# Fitting a minibinder to a basic, partly aromatic surface

This site poses a mixed chemical problem. A helical patch presents tyrosine and proline rings, with lysines and arginines nearby, so a binder must cover nonpolar surface while leaving charged groups either paired or in water. The target is the lineage-specific thermal regulator protein from the PVC group, possibly one domain of it.

Target sequence: MAPASFSSDLIRSCADMVILTVLRSRPMHGYDVLQSMGEFGDGQFRFKQGTLYPLLYRLEREGWIKSKWQVPETGKKRKVYSITAEGRRVLKQRTQQWERFSTSVNAILWEGKHE

Starting minibinder, 78 residues: HIDPDDLDYYADKFFRYADKKAKENGLTINSVFGLSEKALQKFIDIFYKAVKNGEATDEFLNEAMKELVAALIAEALQ

Predicted structure:
């Protein structure tokens, strides 16, 4: 039995960081972003495409990612997304905040369970 | 003709059209973000079904997009 996906609220709390991290490694199409994310958490990081594309649109509007149209030999042109300098700065800032936040939460949760 | 790899193209068209229509109605795409996610997922389901059945054409997909965006805007203005 495959494990259930993380809750939508939990995934959205870190969606920007995860998407930016994946795009930091290399430029890729939207489908490749989904595929890359699905390789983490034993498949529990699953976005529907109807959730991912709006997030990519928002990240591009914020200037944290950019896109370039790639014209294939056949078919319609496709977007290749890449992280921008501003996106790298935001990712670093948000990752540092997440580290402090998650450490604090774990400390509280573990405080009552420590032997 | 139209295959699953063409989704990026149509998803971009969808959001550009939704953004245009939201603006024309005094809305922002951000203010209807949740509705736009729902509408886009319906469009994606239509896209893959049409591709699978050999029924996908630019005309068919553009009409589906217009209908879904019109419904999205109508719901937002309630």
């Amino acid at each position: 039995m495959a494990p259930a996906s993380f809750s939508s609220d939990l995934i959205r709390s870190c969606a920007d960081m995860v998407i930016l991290t994946v795009l930091r490694s290399r430029p890729m199409h939207g489908y490749d972003v989904l595929q890359s994310m699905g390789e983490f958490g034993d498949g529990q990081f699953r976005f529907k495409q109807g959730t991912l594309y709006p997030l990519l649109y928002r990240l591009e509007r914020e200037g944290w990612i950019k896109s370039k149209w790639q014209v294939p030999e056949t078919g319609k042109k496709r977007k290749v997304y890449s992280i921008t300098a501003e996106g790298r700065r935001v990712l670093k800032q948000r990752t540092q905040q997440w580290e402090r936040f998650s450490t604090s939460v774990n400390a509280i949760l573990w405080e009552g369970k420590h032997e | 003709h139209i295959d699953p790899d063409d989704l990026d193209y149509y998803a971009d068209k969808f959001f550009r059209y939704a953004d245009k229509k939201a603006k024309e109605n005094g809305l922002t795409i951000n203010s209807v973000f949740g509705l736009s996610e729902k509408a886009l997922q319906k469009f994606i389901d239509i896209f893959y079904k049409a591709v699978k059945n050999g029924e996908a054409t630019d005309e068919f997909l553009n009409e589906a997009m217009k209908e879904l965006v019109a419904a999205l805007i109508a719901e937002a203005l309630q």

All structures and outcomes here are computed, with each mutant judged on its predicted interface and none on an experiment. Each is made from, and compared with, the best design so far, and substitutions carry forward only where stated.

1. Y9F, in the binder's first helix, leaves predicted affinity about the same. Phe9 lies against target Lys76 and Lys77 just as the tyrosine does, suggesting that the hydroxyl adds little.

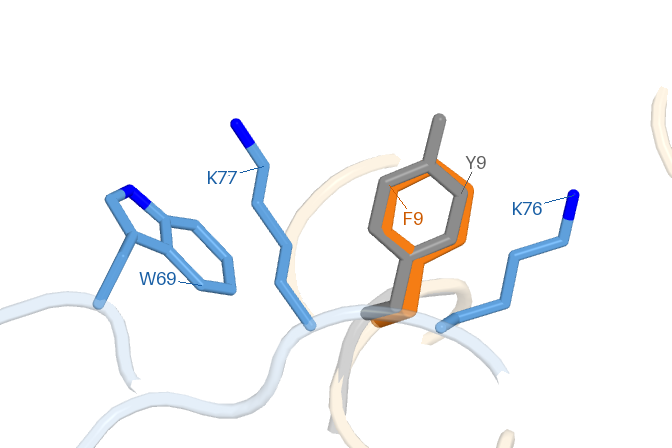
Y9F beside target Trp69, Lys76 and Lys77, with the old side chain gray, the new one orange and target residues blue. Here and below, any dashes link polar atoms that lie close in one sampled model; the discussion ignores those that don't recur across predictions.

2. With A11L in the first helix and I29F in the second, predicted affinity rises. Leu11 keeps alanine's contact with target Tyr53, while Phe29 rests against target Tyr57 and Arg61, which isoleucine only grazes. Larger nonpolar side chains probably fill the interface better, though neither can be credited alone. Both carry forward.

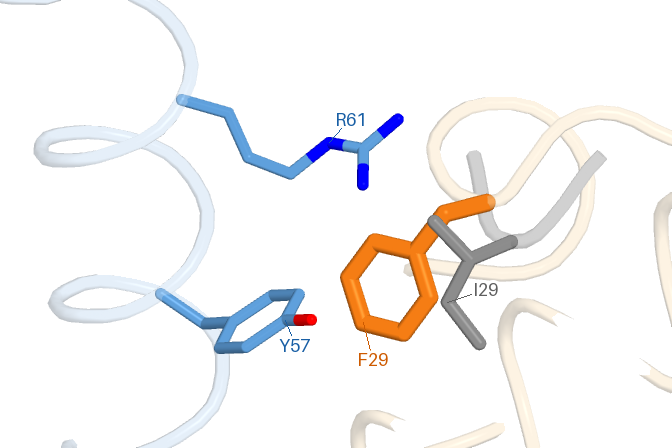
I29F with target Tyr57 and Arg61.

3. L7H and D8F change the first helix, and predicted affinity falls. Position 7 stays at the margin of the interface. Asp8 contacts target Arg78 and hydrogen-bonds to the Lys79 backbone, whereas Phe8 lies against target Gly30, Tyr31 and Tyr53. The new packing may not repay the lost polar anchor.

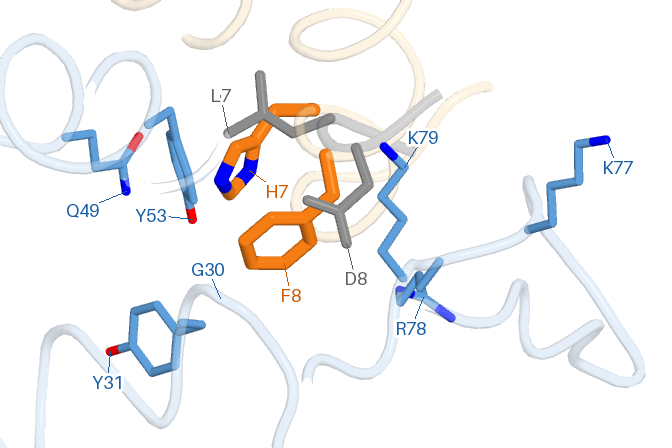
D8F and L7H with target residues including Tyr31, Tyr53, Arg78 and Lys79.

4. For L40Q with I44N, in the second helix, predicted affinity falls sharply. Leu40 covers target Gly50 and Pro54, and Ile44 meets target Gln49. Their replacements hydrogen-bond to target Thr51 and the Gly50 backbone, while binder Glu37 loses its salt bridge to target Arg12. Amides must shed water to form such bonds, which may make them poor substitutes for nonpolar packing here.

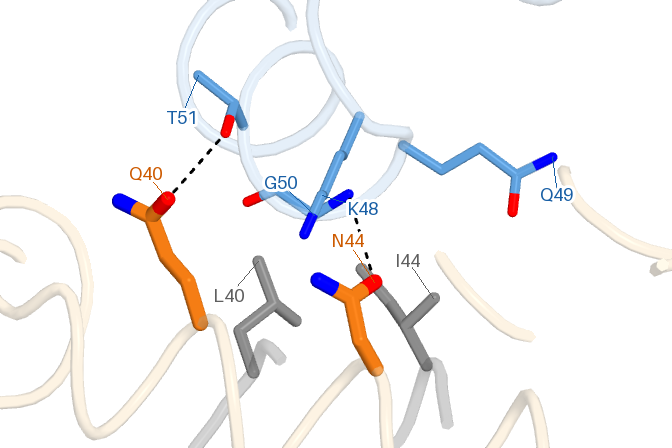
L40Q and I44N near target Gln49, Gly50 and Thr51, with the old binder laid onto the new pose.

5. The first-helix pair Y10D and D12L brings a steep fall in predicted affinity. Beforehand, Tyr10 leans on target Lys76, and Asp12 touches target Trp69 and forms a salt bridge with Lys79. The mutant cannot be placed reliably, so losing those interactions is only a plausible explanation.

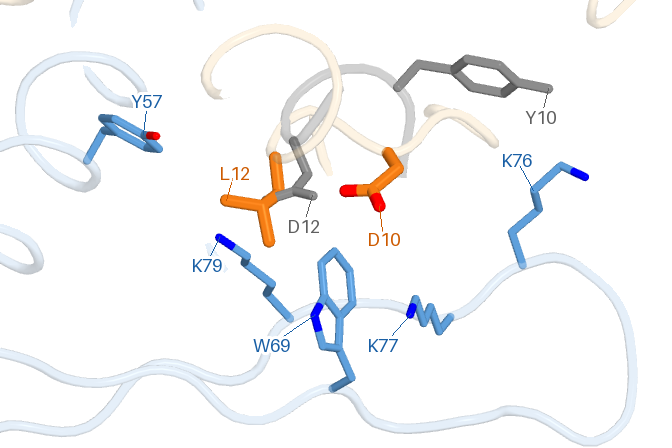
D12L and Y10D laid onto the earlier design's pose, near target Trp69, Lys76 and Lys79.

6. With D6Q in the first helix and D58W in the third, predicted affinity falls a long way. Gln6 still touches target Lys76 but loses aspartate's hydrogen bond to its backbone. Asp58 brushes the same lysine, while Trp58 finds no lasting partner. Removing two negative charges near this basic loop probably weakens attraction.

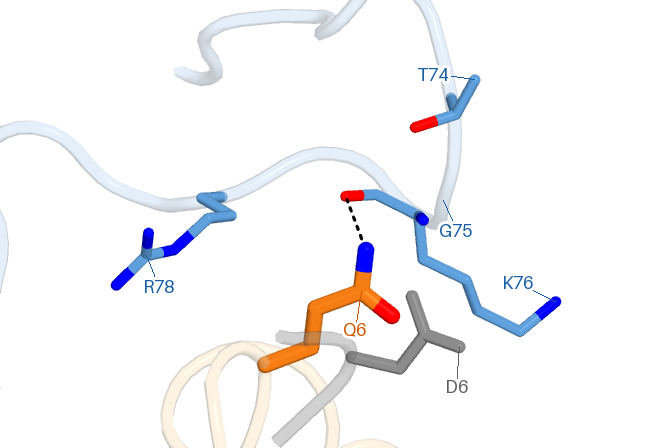
D6Q with target Thr74, Gly75, Lys76 and Arg78.

7. F33L, in the second helix, produces a large rise in predicted affinity. Phenylalanine only skims target Pro54, whereas leucine settles against Pro54, Tyr57 and Arg58. The smaller, branched side chain seems to fit where a rigid ring does not. Leu33 carries forward.

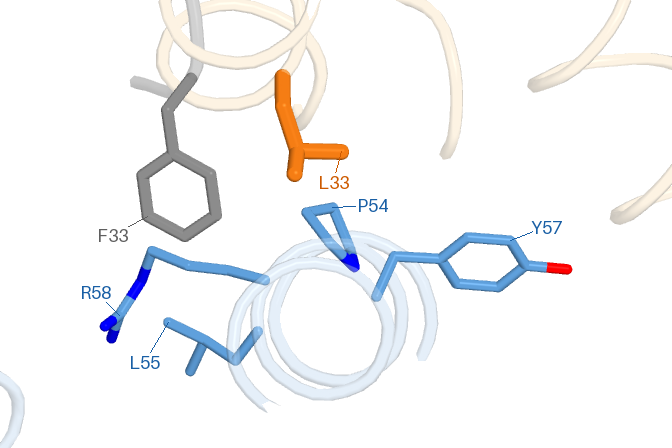
F33L with target Pro54, Leu55, Tyr57 and Arg58.

8. When F15L in the first helix joins E37Q in the second, predicted affinity rises. Leu15 retains the contacts with target Tyr53, Pro54 and Tyr57. Gln37 gives up the salt bridge to target Arg12, but reaches Pro54 and hydrogen-bonds to the Thr51 backbone. A closer fit there may help, although the two effects cannot be separated. Both are kept.

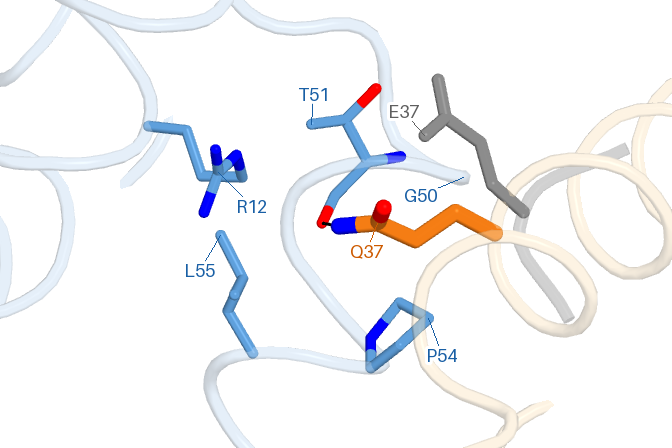
E37Q with target Arg12, Gly50, Thr51 and Pro54.

9. L33P makes predicted affinity fall sharply. In the best design so far, Leu33 sits on target Pro54 and Leu55, but proline holds no stable contact. Lacking a backbone NH, it may also disturb the second helix, which would fit the contacts lost by binder Phe29 and Gln37.

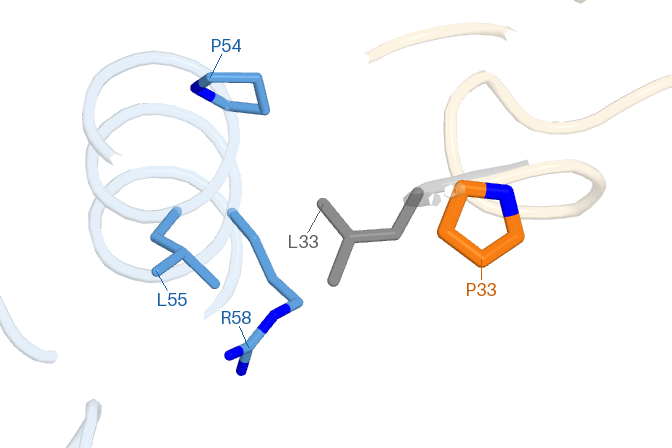
L33P with target Pro54, Leu55 and Arg58.

10. After D12E, predicted affinity is essentially unchanged. Glutamate preserves both the contact with target Trp69 and the salt bridge to Lys79. The negative charge appears to matter more than the exact length of the side chain.

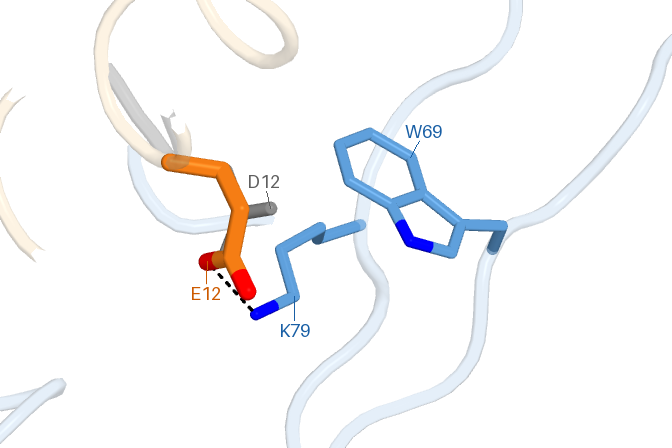
D12E with target Trp69 and Lys79.

11. With F29V, predicted affinity falls. Phe29 by now spans target Pro54, Tyr57 and Arg58, while valine meets only Arg61. This single substitution suggests that the position needs a broad side chain to cover the target helix.

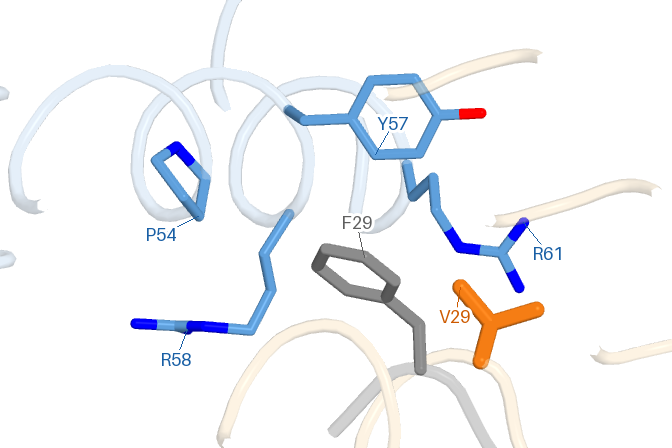
F29V with target Pro54, Tyr57, Arg58 and Arg61.

12. Combining D19V, in the first helix, with Q37G gives a fall in predicted affinity. Valine cannot make Asp19's hydrogen bond to target Tyr57 or its salt bridge to Arg61. Glycine gives up Gln37's hold on target Thr51 and may loosen the binder's helix. Either substitution could be responsible.

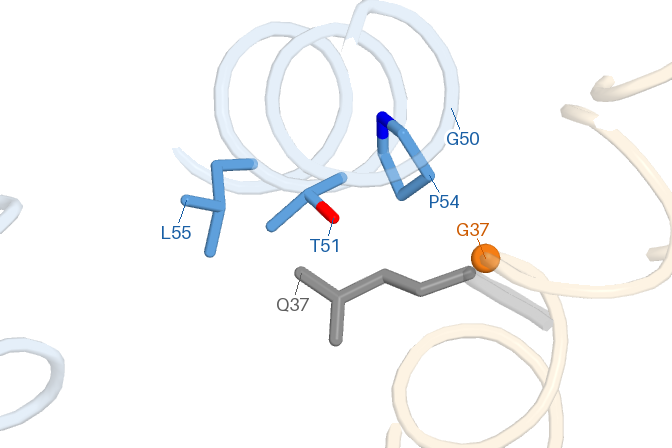
Q37G with target Gly50, Thr51, Pro54 and Leu55.

13. Y48K, in the second helix, holds predicted affinity roughly level. Tyr48 scarcely reaches target Gln49, and lysine forms a hydrogen bond to it. At the edge of an interface, competition from water may leave such a bond worth little.

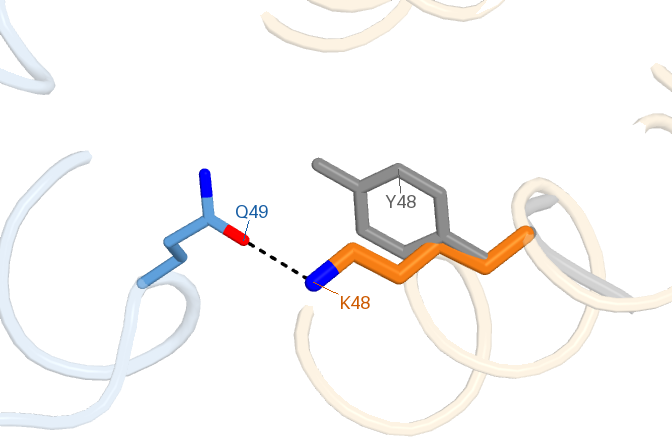
Y48K with target Gln49.

14. In the mutant carrying L11G and D19V, predicted affinity falls. Glycine loses Leu11's packing against target Tyr53. Val19 touches target Tyr57 but lacks aspartate's hydrogen bond and salt bridge. Both mutants containing D19V point to a role for Asp19, though neither isolates it.

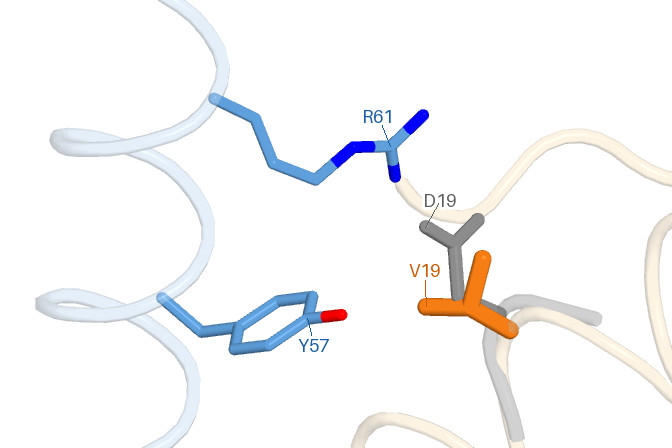
D19V with target Tyr57 and Arg61.

15. N30D and L33W alter the second helix, and predicted affinity falls. Asn30 lightly touches target Arg58 and Glu62, and aspartate puts a negative charge near that glutamate. Trp33 keeps leucine's contacts with target Pro54 and Leu55, but binder Phe29 loses target Arg58. Charge repulsion, crowding by the large ring, or both may contribute.

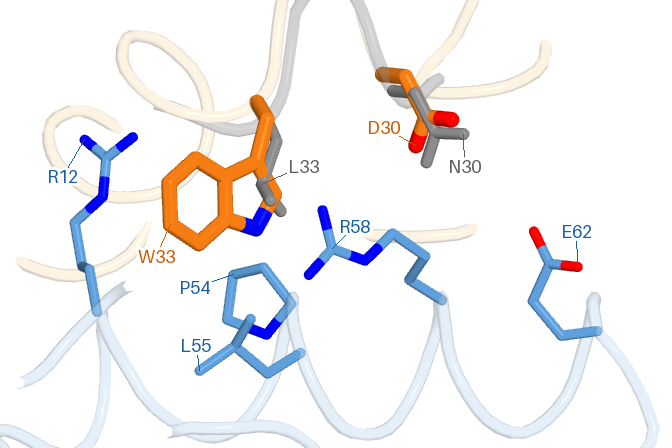
L33W and N30D with target Pro54, Leu55, Arg58 and Glu62.

16. L15M makes little difference to predicted affinity. Methionine keeps leucine's contacts with target Pro54 and Tyr57 while losing Tyr53. The position seems to tolerate different nonpolar shapes.

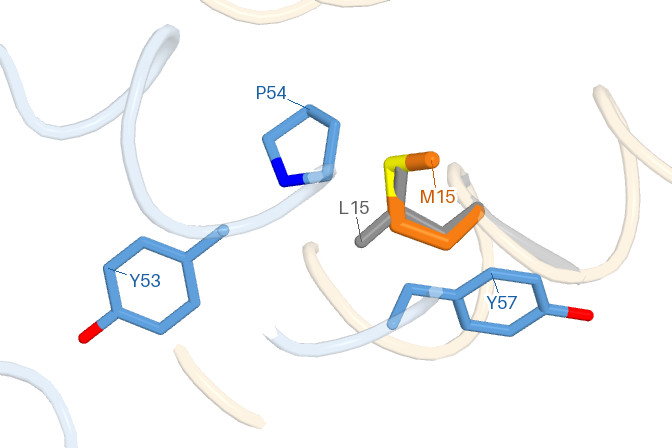
L15M with target Tyr53, Pro54 and Tyr57.

17. With F29W, predicted affinity stays about where it is. Tryptophan covers target Pro54, Tyr57 and Arg58 as phenylalanine does, and adds a hydrogen bond to the Pro54 backbone without evident benefit. Aromatic coverage is probably what counts.

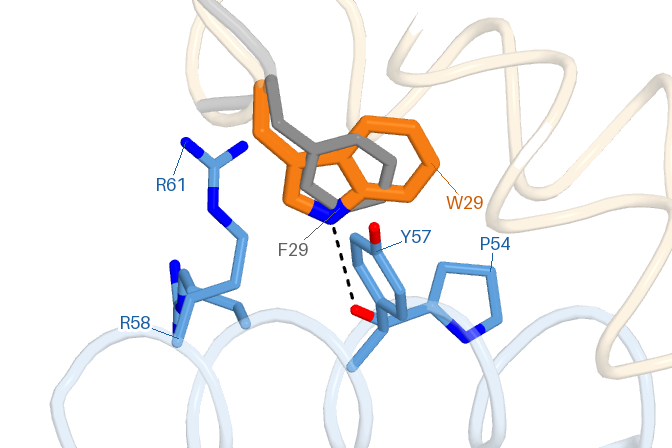
F29W with target Pro54, Tyr57, Arg58 and Arg61.

18. F29R together with Y48Q causes a large fall in predicted affinity. Arg29 keeps none of the ring's steady contacts, and the binder shifts on the target, although Gln48 hydrogen-bonds to target Gln49. Since position 48 tolerates lysine, the likelier cause is replacing a ring with a positive charge near target Arg58 and Arg61.

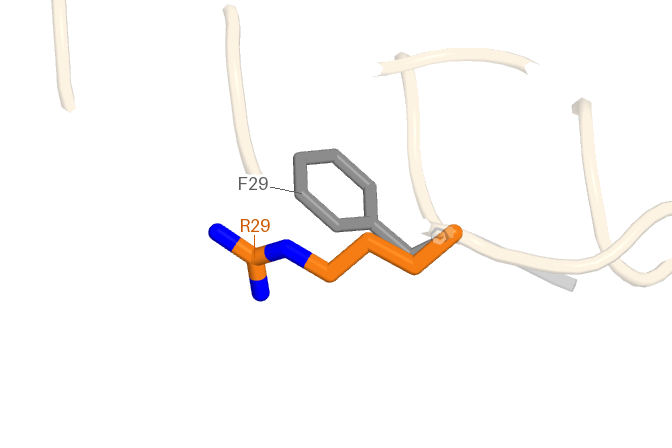
F29R, with the old binder laid onto the new pose.

19. For K23E, in the first helix, paired with L33P, predicted affinity falls steeply. Glu23 removes a positive charge near target Arg61 but gains no steady partner. Pro33 loses the packing on target Pro54 and Leu55, and the binder changes position. Proline alone is already very costly, so it may mask any effect of K23E.

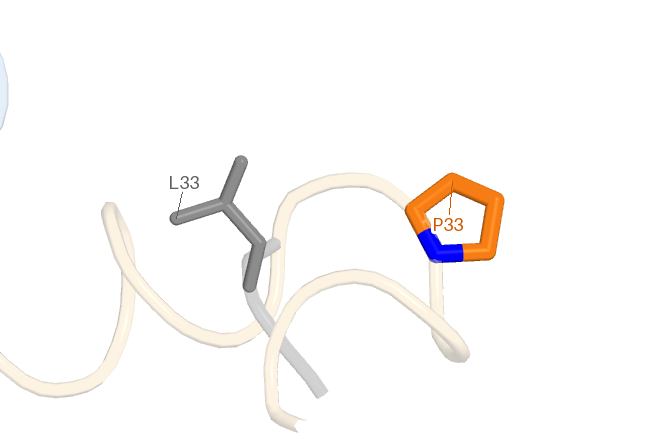
L33P, with the old binder superimposed on the new pose.

The best design overall is mutant 8, which carries A11L, F15L, I29F, F33L and E37Q. Its predicted affinity is far above that of the starting design, and its interface is modelled with confidence.

Final sequence: HIDPDDLDYYLDKFLRYADKKAKENGLTFNSVLGLSQKALQKFIDIFYKAVKNGEATDEFLNEAMKELVAALIAEALQ

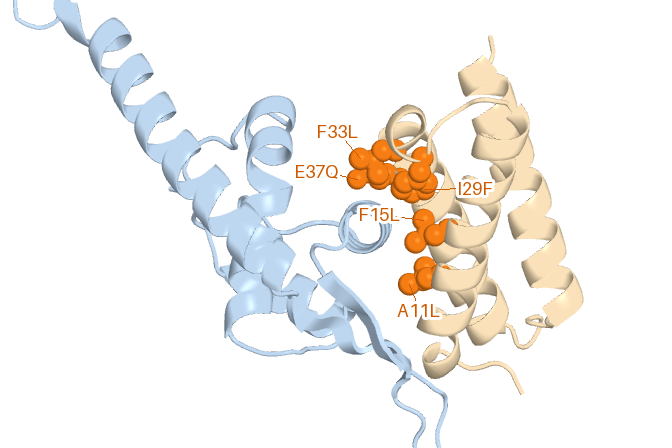
The whole final complex, with the target pale blue, the binder pale orange and side chains that differ from the start as orange spheres.

The predictions favor a binder that covers the target helix around Pro54 with well-fitted nonpolar side chains. The clearest evidence is for leucine at binder position 33 and an aromatic ring at 29, while leucine or methionine serves at 15. Paired substitutions also support Leu11, Leu40 and Ile44, along with Gln37 against the backbone of target Thr51.

Around this core, the predictions favor acidic binder residues facing the target's basic ones: aspartate or glutamate at 12 for Lys79 and, less certainly, aspartates at 6 for Lys76, at 8 for the Lys79 backbone and at 19 for Arg61. They argue against proline or phenylalanine at binder position 33 and a small side chain at 29. Judging from paired substitutions, they also disfavor a positive charge at 29, an acid beside target Glu62, and trading the nonpolar packing at 40 and 44 for hydrogen bonds.